# Mutating a minibinder against lumazine-binding protein

Target, lumazine-binding protein: MRANIAEYKAVEAAAMKFVKSVAEGDSRYAKELFVDEAVLFGFLDGKLEHGSIEQFYHNVDTVGAGENFDARIDIVALEETVAVVRVLEEKWGGRIDFTDYLLLLKIDGEWKCVAKAYNQNSDTIQK

Starting binder: NDPFSDPNATQDERNEAFESWFLARIARMVEEDPDESEADKAWGRRVIAKIERLRAERAARRAQ

Predicted complex (target, then binder):
Amino acid sequence: MRANIAEYKAVEAAAMKFVKSVAEGDSRYAKELFVDEAVLFGFLDGKLEHGSIEQFYHNVDTVGAGENFDARIDIVALEETVAVVRVLEEKWGGRIDFTDYLLLLKIDGEWKCVAKAYNQNSDTIQK
Amino acid sequence: NDPFSDPNATQDERNEAFESWFLARIARMVEEDPDESEADKAWGRRVIAKIERLRAERAARRAQ
């Protein structure tokens, strides 16, 4: 089955749950997106962060809404049951730029995220 | 070992490591940076206060 506009919109709507959680500092929207088994990987200041998605929920809930957060969603790949979404983020937690890659699966007709990998794009704390 | 990246760390240890890492990023901003807006500084102070509350709650739970 070929991807179509409706599926692109569905994947974008799923990724917006991630974006909304970051923007509002409230993990409840991301909890609708990620499966319980979801994992995350990425480097923070050169140190590997890895584990369950629970770490992301804590991080978002702790940091809260930051000033001037902005994001761009790009669907990198869309197949019948898998999608890859890139989210460019400026001022995550008020200060940090990230690129998040979300790996989604269509589970029981709904797009869910099973893994998040990210790249820290901003400078460290140094000015 | 750094619990932040340790696959065997408990979730409390991971959370504490993240909190410490993030506090280091914002502490200088809140205290010393004249170029940061008052809105950003106020936000930073709210995050610091939240982390302090979370740490107090964990300490109280461990003392039970």

All structures and binding effects here are computed predictions, not experimental measurements.

## Q11I/R14V

Q11I/R14V is predicted to bind worse than the starting design, which remains the baseline. In the binder's first helix, Q11 lies against target E54 and hydrogen-bonds to target Q55, while R14 bonds to the target's H50 backbone. Isoleucine and valine side chains cannot form such bonds. That may explain the loss, though the variant has no reliable modelled placement.

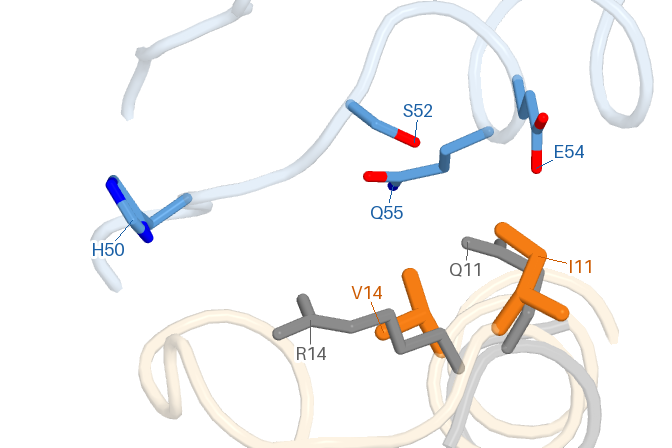
Q11I/R14V near target H50, S52, E54 and Q55, with old side chains gray, new ones orange and target residues blue. These views use one predicted model apiece and draw its polar contacts as dashes; the text counts only contacts that most of the models share.

## S5P/R14P

Predicted binding is weaker with S5P/R14P. Binder S5, in the opening loop, and R14 both hydrogen-bond to target H50 in the baseline. Proline has no backbone NH and tends to distort helices, so it could disturb either site, but the new arrangement is too uncertain to tell.

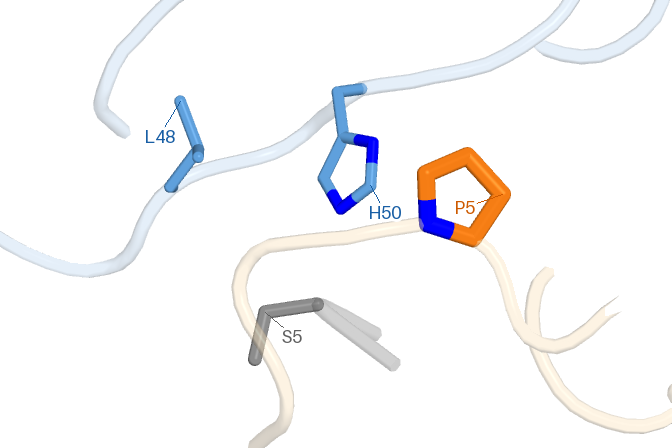
S5P beside target L48 and H50, with the variant overlaid on the baseline pose.

## A24V/I26E

A24V/I26E leaves predicted binding about the same and is not kept. Both first-helix positions originally just graze target I125. Binder V24 makes no lasting contact, while E26 rests against I125 but brings its negative charge near target D45. Binder W21 also loses its hydrogen bond to D45, which new contacts elsewhere may offset.

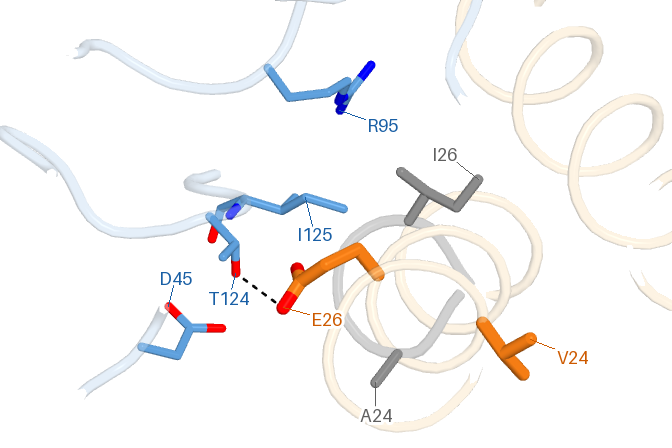
A24V/I26E with target D45, R95, T124 and I125.

## F18W/I26P

With F18W/I26P, predicted binding is essentially unchanged, so the baseline stays. Binder F18, in the first helix, sits against target N59, V63 and W92. Tryptophan retains the N59 and W92 contacts, suggesting that another large aromatic can serve here. Binder P26 only brushes target T124.

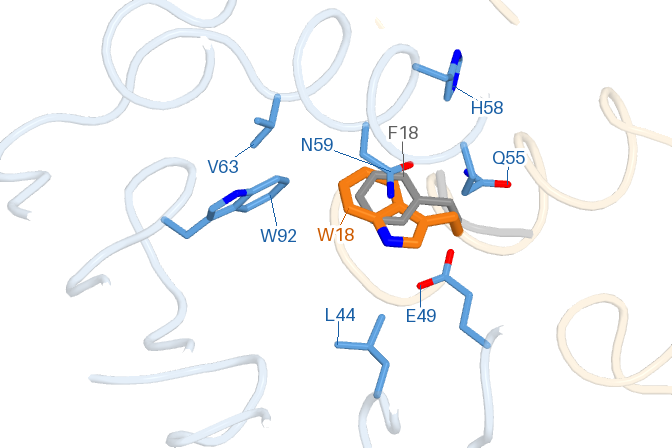
F18W among target residues including N59, V63 and W92.

## D2E/E19L

D2E/E19L weakens predicted binding. In the baseline, binder loop residue D2 forms a salt bridge with target K47, and first-helix E19 hydrogen-bonds to target H58. Glutamate preserves the charge at position 2, whereas leucine removes the polar group at 19. The latter looks more disruptive, but neither is tested alone and the variant's pose is uncertain.

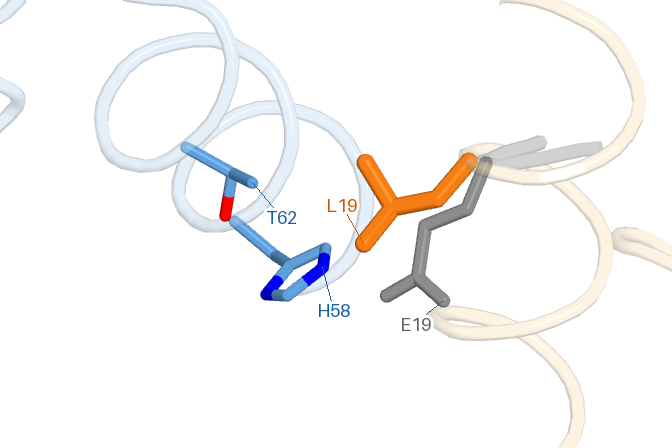
E19L next to target H58 and T62.

## F4L/L54Y

F4L/L54Y is predicted to bind far better and becomes the baseline. In the binder's opening loop, F4 lay against target L44 and E49; L4 instead contacts target Q55 and makes a backbone-to-backbone hydrogen bond with target H50. Since that bond uses no side chain, leucine may help by letting the loop settle differently.

In the binder's second helix, L54 hardly reached target H58 and T62, while the larger Y54 ring packs against both. Either mutation could account for the gain.

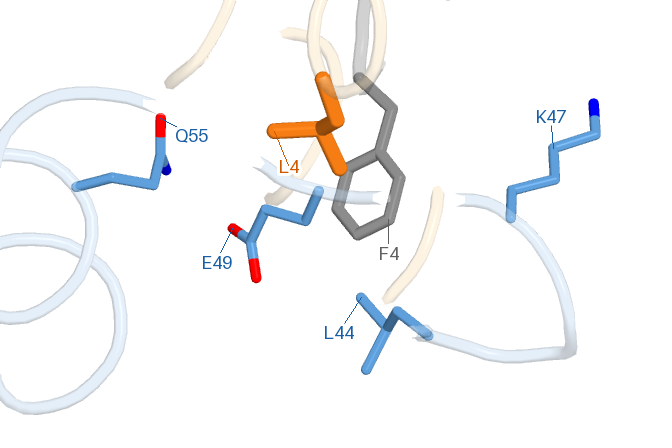
F4L with target L44, K47, E49 and Q55.

## N15R/E19K

Predicted binding is much weaker for N15R/E19K. Both first-helix residues originally meet target H58, N15 through packing and E19 through a hydrogen bond. Long, positive side chains may suit this histidine poorly, although there is no dependable model of their contacts.

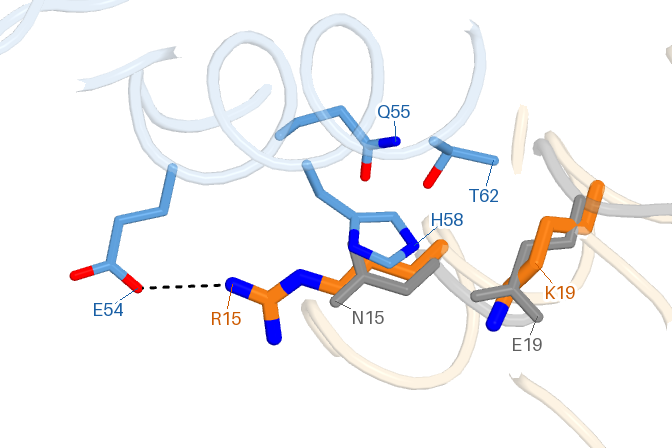
N15R/E19K near target E54, Q55, H58 and T62.

## R46Y/K50N

The second-helix pair R46Y/K50N is predicted to bind worse. Binder R46 had no stable target contact, and Y46 only skims target V63 and G64. Binder K50 lay along target T62 and hydrogen-bonded to the target's D61 backbone. The shorter asparagine bonds to the T62 backbone instead and gives up the packing, so lysine's reach may matter.

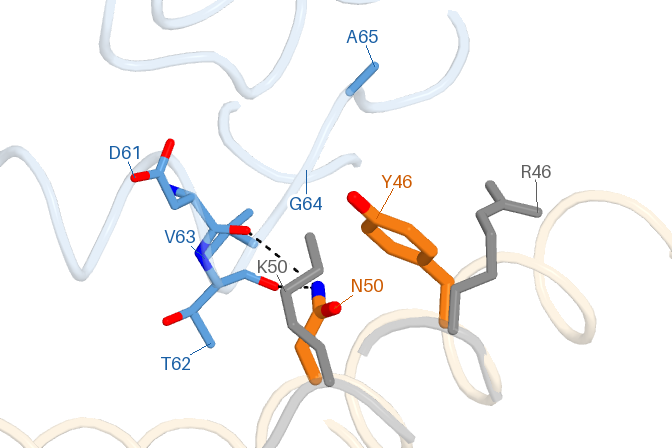
R46Y/K50N along target D61 through A65.

## Q11M/A39K

Q11M/A39K gives weaker predicted binding. Binder M11 fits against target E54 and Q55 but cannot reproduce glutamine's hydrogen bond to Q55. In the second helix, A39 nestled against target E67, whereas K39 scarcely meets it despite the opposite charge. Either lost interaction could contribute.

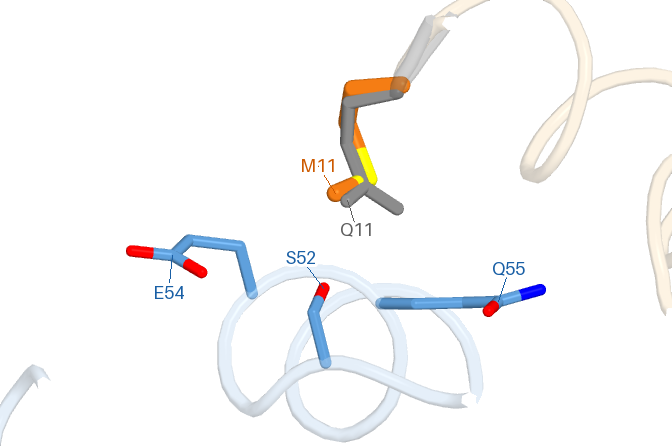
Q11M beside target S52, E54 and Q55.

## N15S/D33A

The N15S/D33A variant is predicted to bind far worse. Binder S15 keeps the contact with target H58 and adds a backbone hydrogen bond with target Q55, though binder L4 loses its packing there. In the loop between the helices, D33 only grazed target Q126, and A33 has no consistent partner. These modest changes do not explain so large a drop.

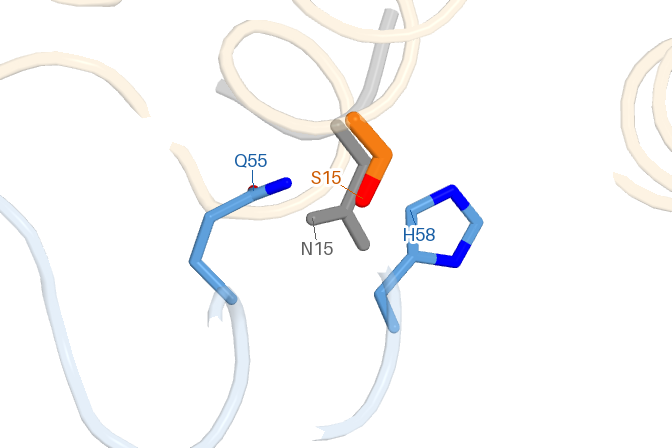
N15S with target Q55 and H58.

## E36V/D40E

Predicted binding is stronger with E36V/D40E, and both mutations join the baseline. Binder E36, in the connecting loop, and D40, in the second helix, each formed a salt bridge with target R95. Valine gives up that pairing, while the longer E40 maintains it.

Elsewhere, binder F22 gains packing with target W92 and binder M29 with target I125, while binder R25 loses its bridge to target D45. Glutamate at 40 may reach R95 in a way that lets the helices seat better, but its effect is not isolated.

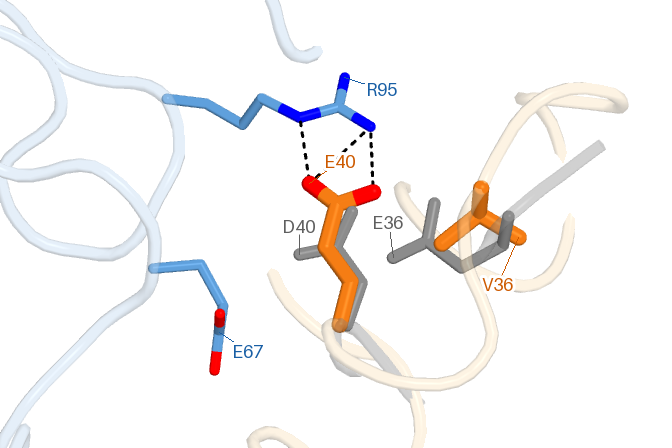
E36V/D40E near target E67 and R95.

## A39R/Y54E

A39R/Y54E is predicted to bind worse than this new baseline. Binder R39 preserves alanine's packing with target E67 and adds a salt bridge to it. Binder E54, however, loses the tyrosine's contacts with target H58 and T62. The ring's packing seems to be worth more than the added charge pair.

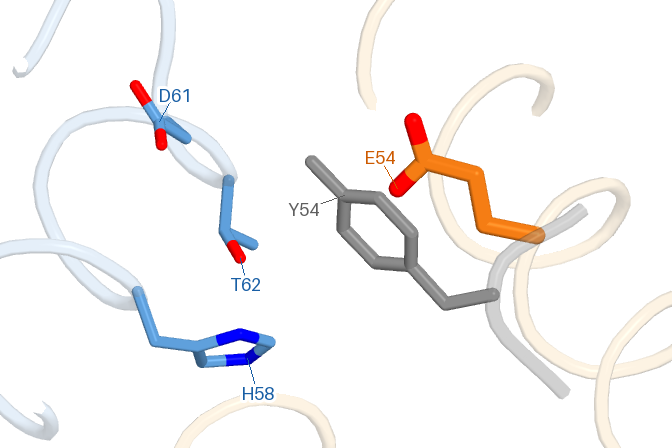
Y54E with target H58, D61 and T62.

## R25D/E40L

Predicted binding falls sharply with R25D/E40L. Binder R25, in the first helix, stretched across target I96 and I125 and paired with target D123. Aspartate is short and has the same charge as D123, and it merely brushes target T124 and I125. Binder L40 cannot keep the salt bridge to target R95, and binder D33 loses its own bridge there too. Broken charge pairing is a likely cause.

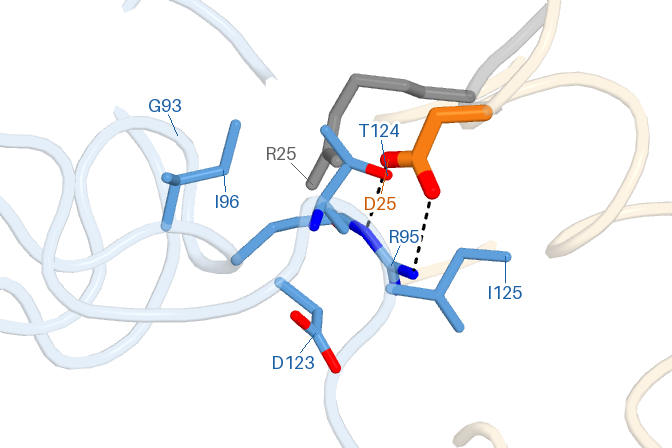
R25D among target residues including I96, D123, T124 and I125.

## R14L/F18H

R14L/F18H makes predicted binding much weaker. Binder L14 loses arginine's hydrogen bond to the target's H50 backbone. Binder H18 keeps contact with target N59 but trades the phenylalanine's packing against target T62, V63 and W92 for hydrogen bonds to target E49 and Q55. The new polar contacts apparently cannot make up for the combined losses.

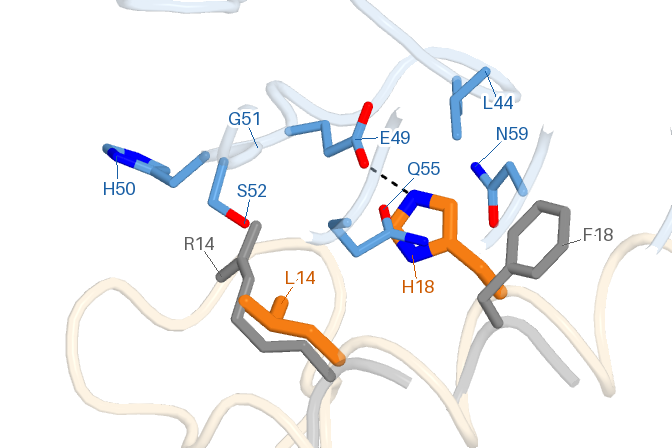
R14L/F18H near target E49, H50, S52, Q55 and N59.

## R28P/E32W

For R28P/E32W, predicted binding is weaker. These positions lie late in the binder's first helix, where R28 lightly touched target I125 and Q126, and E32 just reached Q126. Neither replacement holds a target contact. With so little lost directly, proline straining the helix is a plausible but unproven explanation.

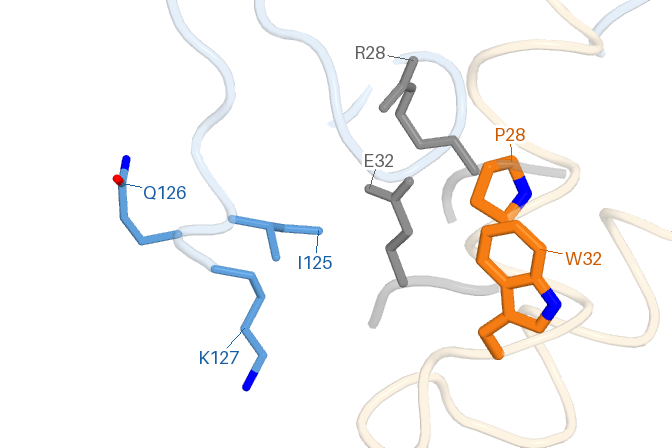
R28P/E32W beside target I125, Q126 and K127.

## W21F/K50L

W21F/K50L is predicted to bind far worse. Binder W21, in the first helix, covered target L44 and D45 and hydrogen-bonded to D45, while binder K50 reached across target T62 to the D61 backbone. Both replacements keep nonpolar bulk but remove a hydrogen-bond donor. Those donors may be important, though the variant cannot be placed on the target with confidence.

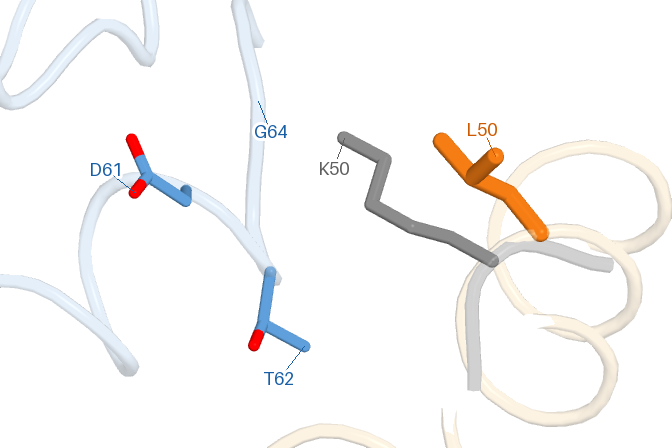
K50L near target D61, T62 and G64, with the variant superimposed on the baseline pose.

## F22M/G44A

F22M/G44A strengthens predicted binding and is carried forward. In the first helix, binder F22 contacted target V63, W92 and G93, whereas M22 keeps only W92. Neither glycine nor alanine at binder position 44 engages the target. Meanwhile, binder L4 regains its packing with target Q55, and binder S5 its backbone hydrogen bond with target H50.

Contacts at the mutated sites do not explain the improvement. Flexible methionine may ease the fit, or alanine may stabilize the second helix.

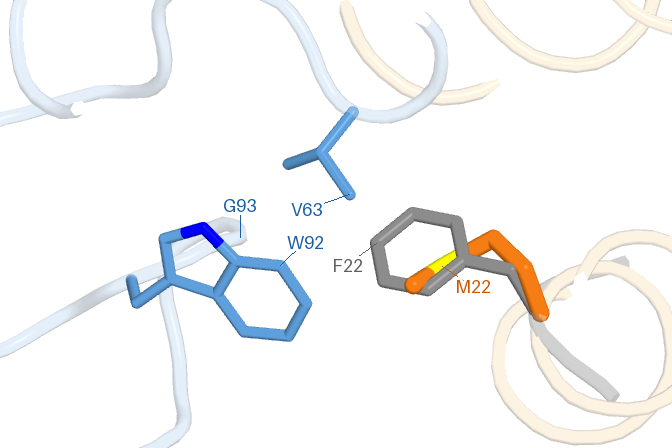
F22M with target V63, W92 and G93.

## F18R/E40Y

Predicted binding is far weaker with F18R/E40Y. Binder R18 forms a salt bridge with target E49 and still meets target N59, but abandons the T62, V63 and W92 surface that phenylalanine covered. Binder Y40 lies against target R95 without glutamate's charge pairing. As with F18H, a new polar interaction seems a poor exchange for nonpolar packing, although both variants carry a second mutation.

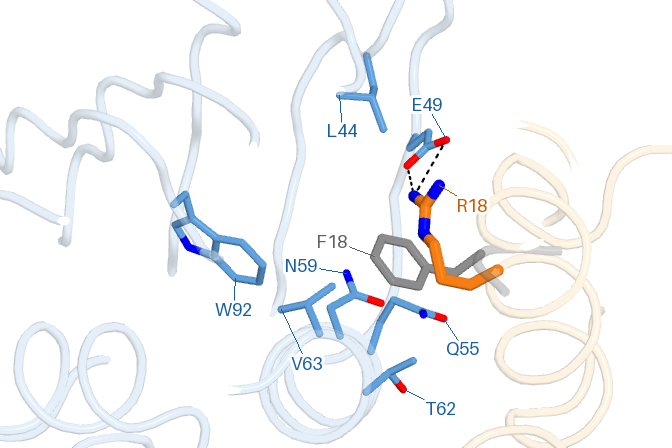
F18R among target residues including E49, N59, T62, V63 and W92.

## The resulting design

The best design combines F4L/L54Y, E36V/D40E and F22M/G44A. It is predicted to bind far better than the starting binder, and its interface is modelled with confidence.

Final binder: NDPLSDPNATQDERNEAFESWMLARIARMVEEDPDVSEAEKAWARRVIAKIERYRAERAARRAQ

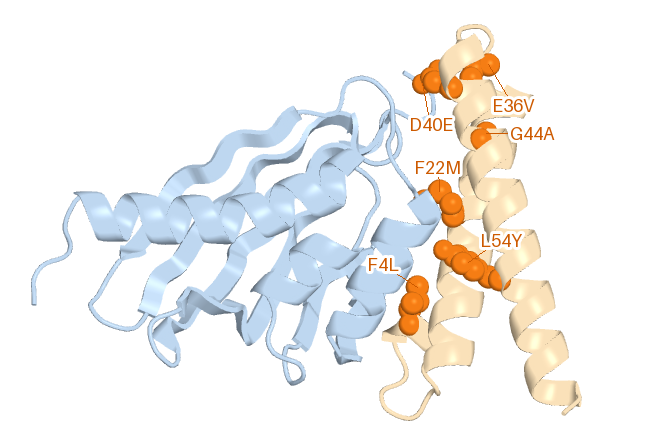
The whole final complex, with the target pale blue, the binder pale orange and side chains that differ from the start as orange spheres.

## What this target wants from a binder

The predictions favor a nonpolar center over target T62, V63 and W92. The binder supplies a large aromatic at 18, supported by W21, M22, V47 and I51, while Y54 extends the packing to target H58. The favored design also has leucine at 4, in a loop whose backbone bonds to target H50, and helix-friendly alanine at 44.

Around that center, the models prefer polar side chains with enough reach. Binder R14 and K50 bond to the target backbone at H50 and D61, and binder Q11, E19 and W21 bond to target Q55, H58 and D45, respectively. Binder N15 also rests against H58. For charge pairing, the preference is arginine at 25 facing target D123, and acids at 33 and 40 facing target R95.

The predictions argue against histidine or arginine at 18, positive charges at 15 and 19 together, acids at 25 or 54, and removing the surrounding hydrogen bonds. Proline is risky at 5, 14 or 28, although it appears tolerated at 26. Every variant changes two residues, so these single-position preferences remain inferences.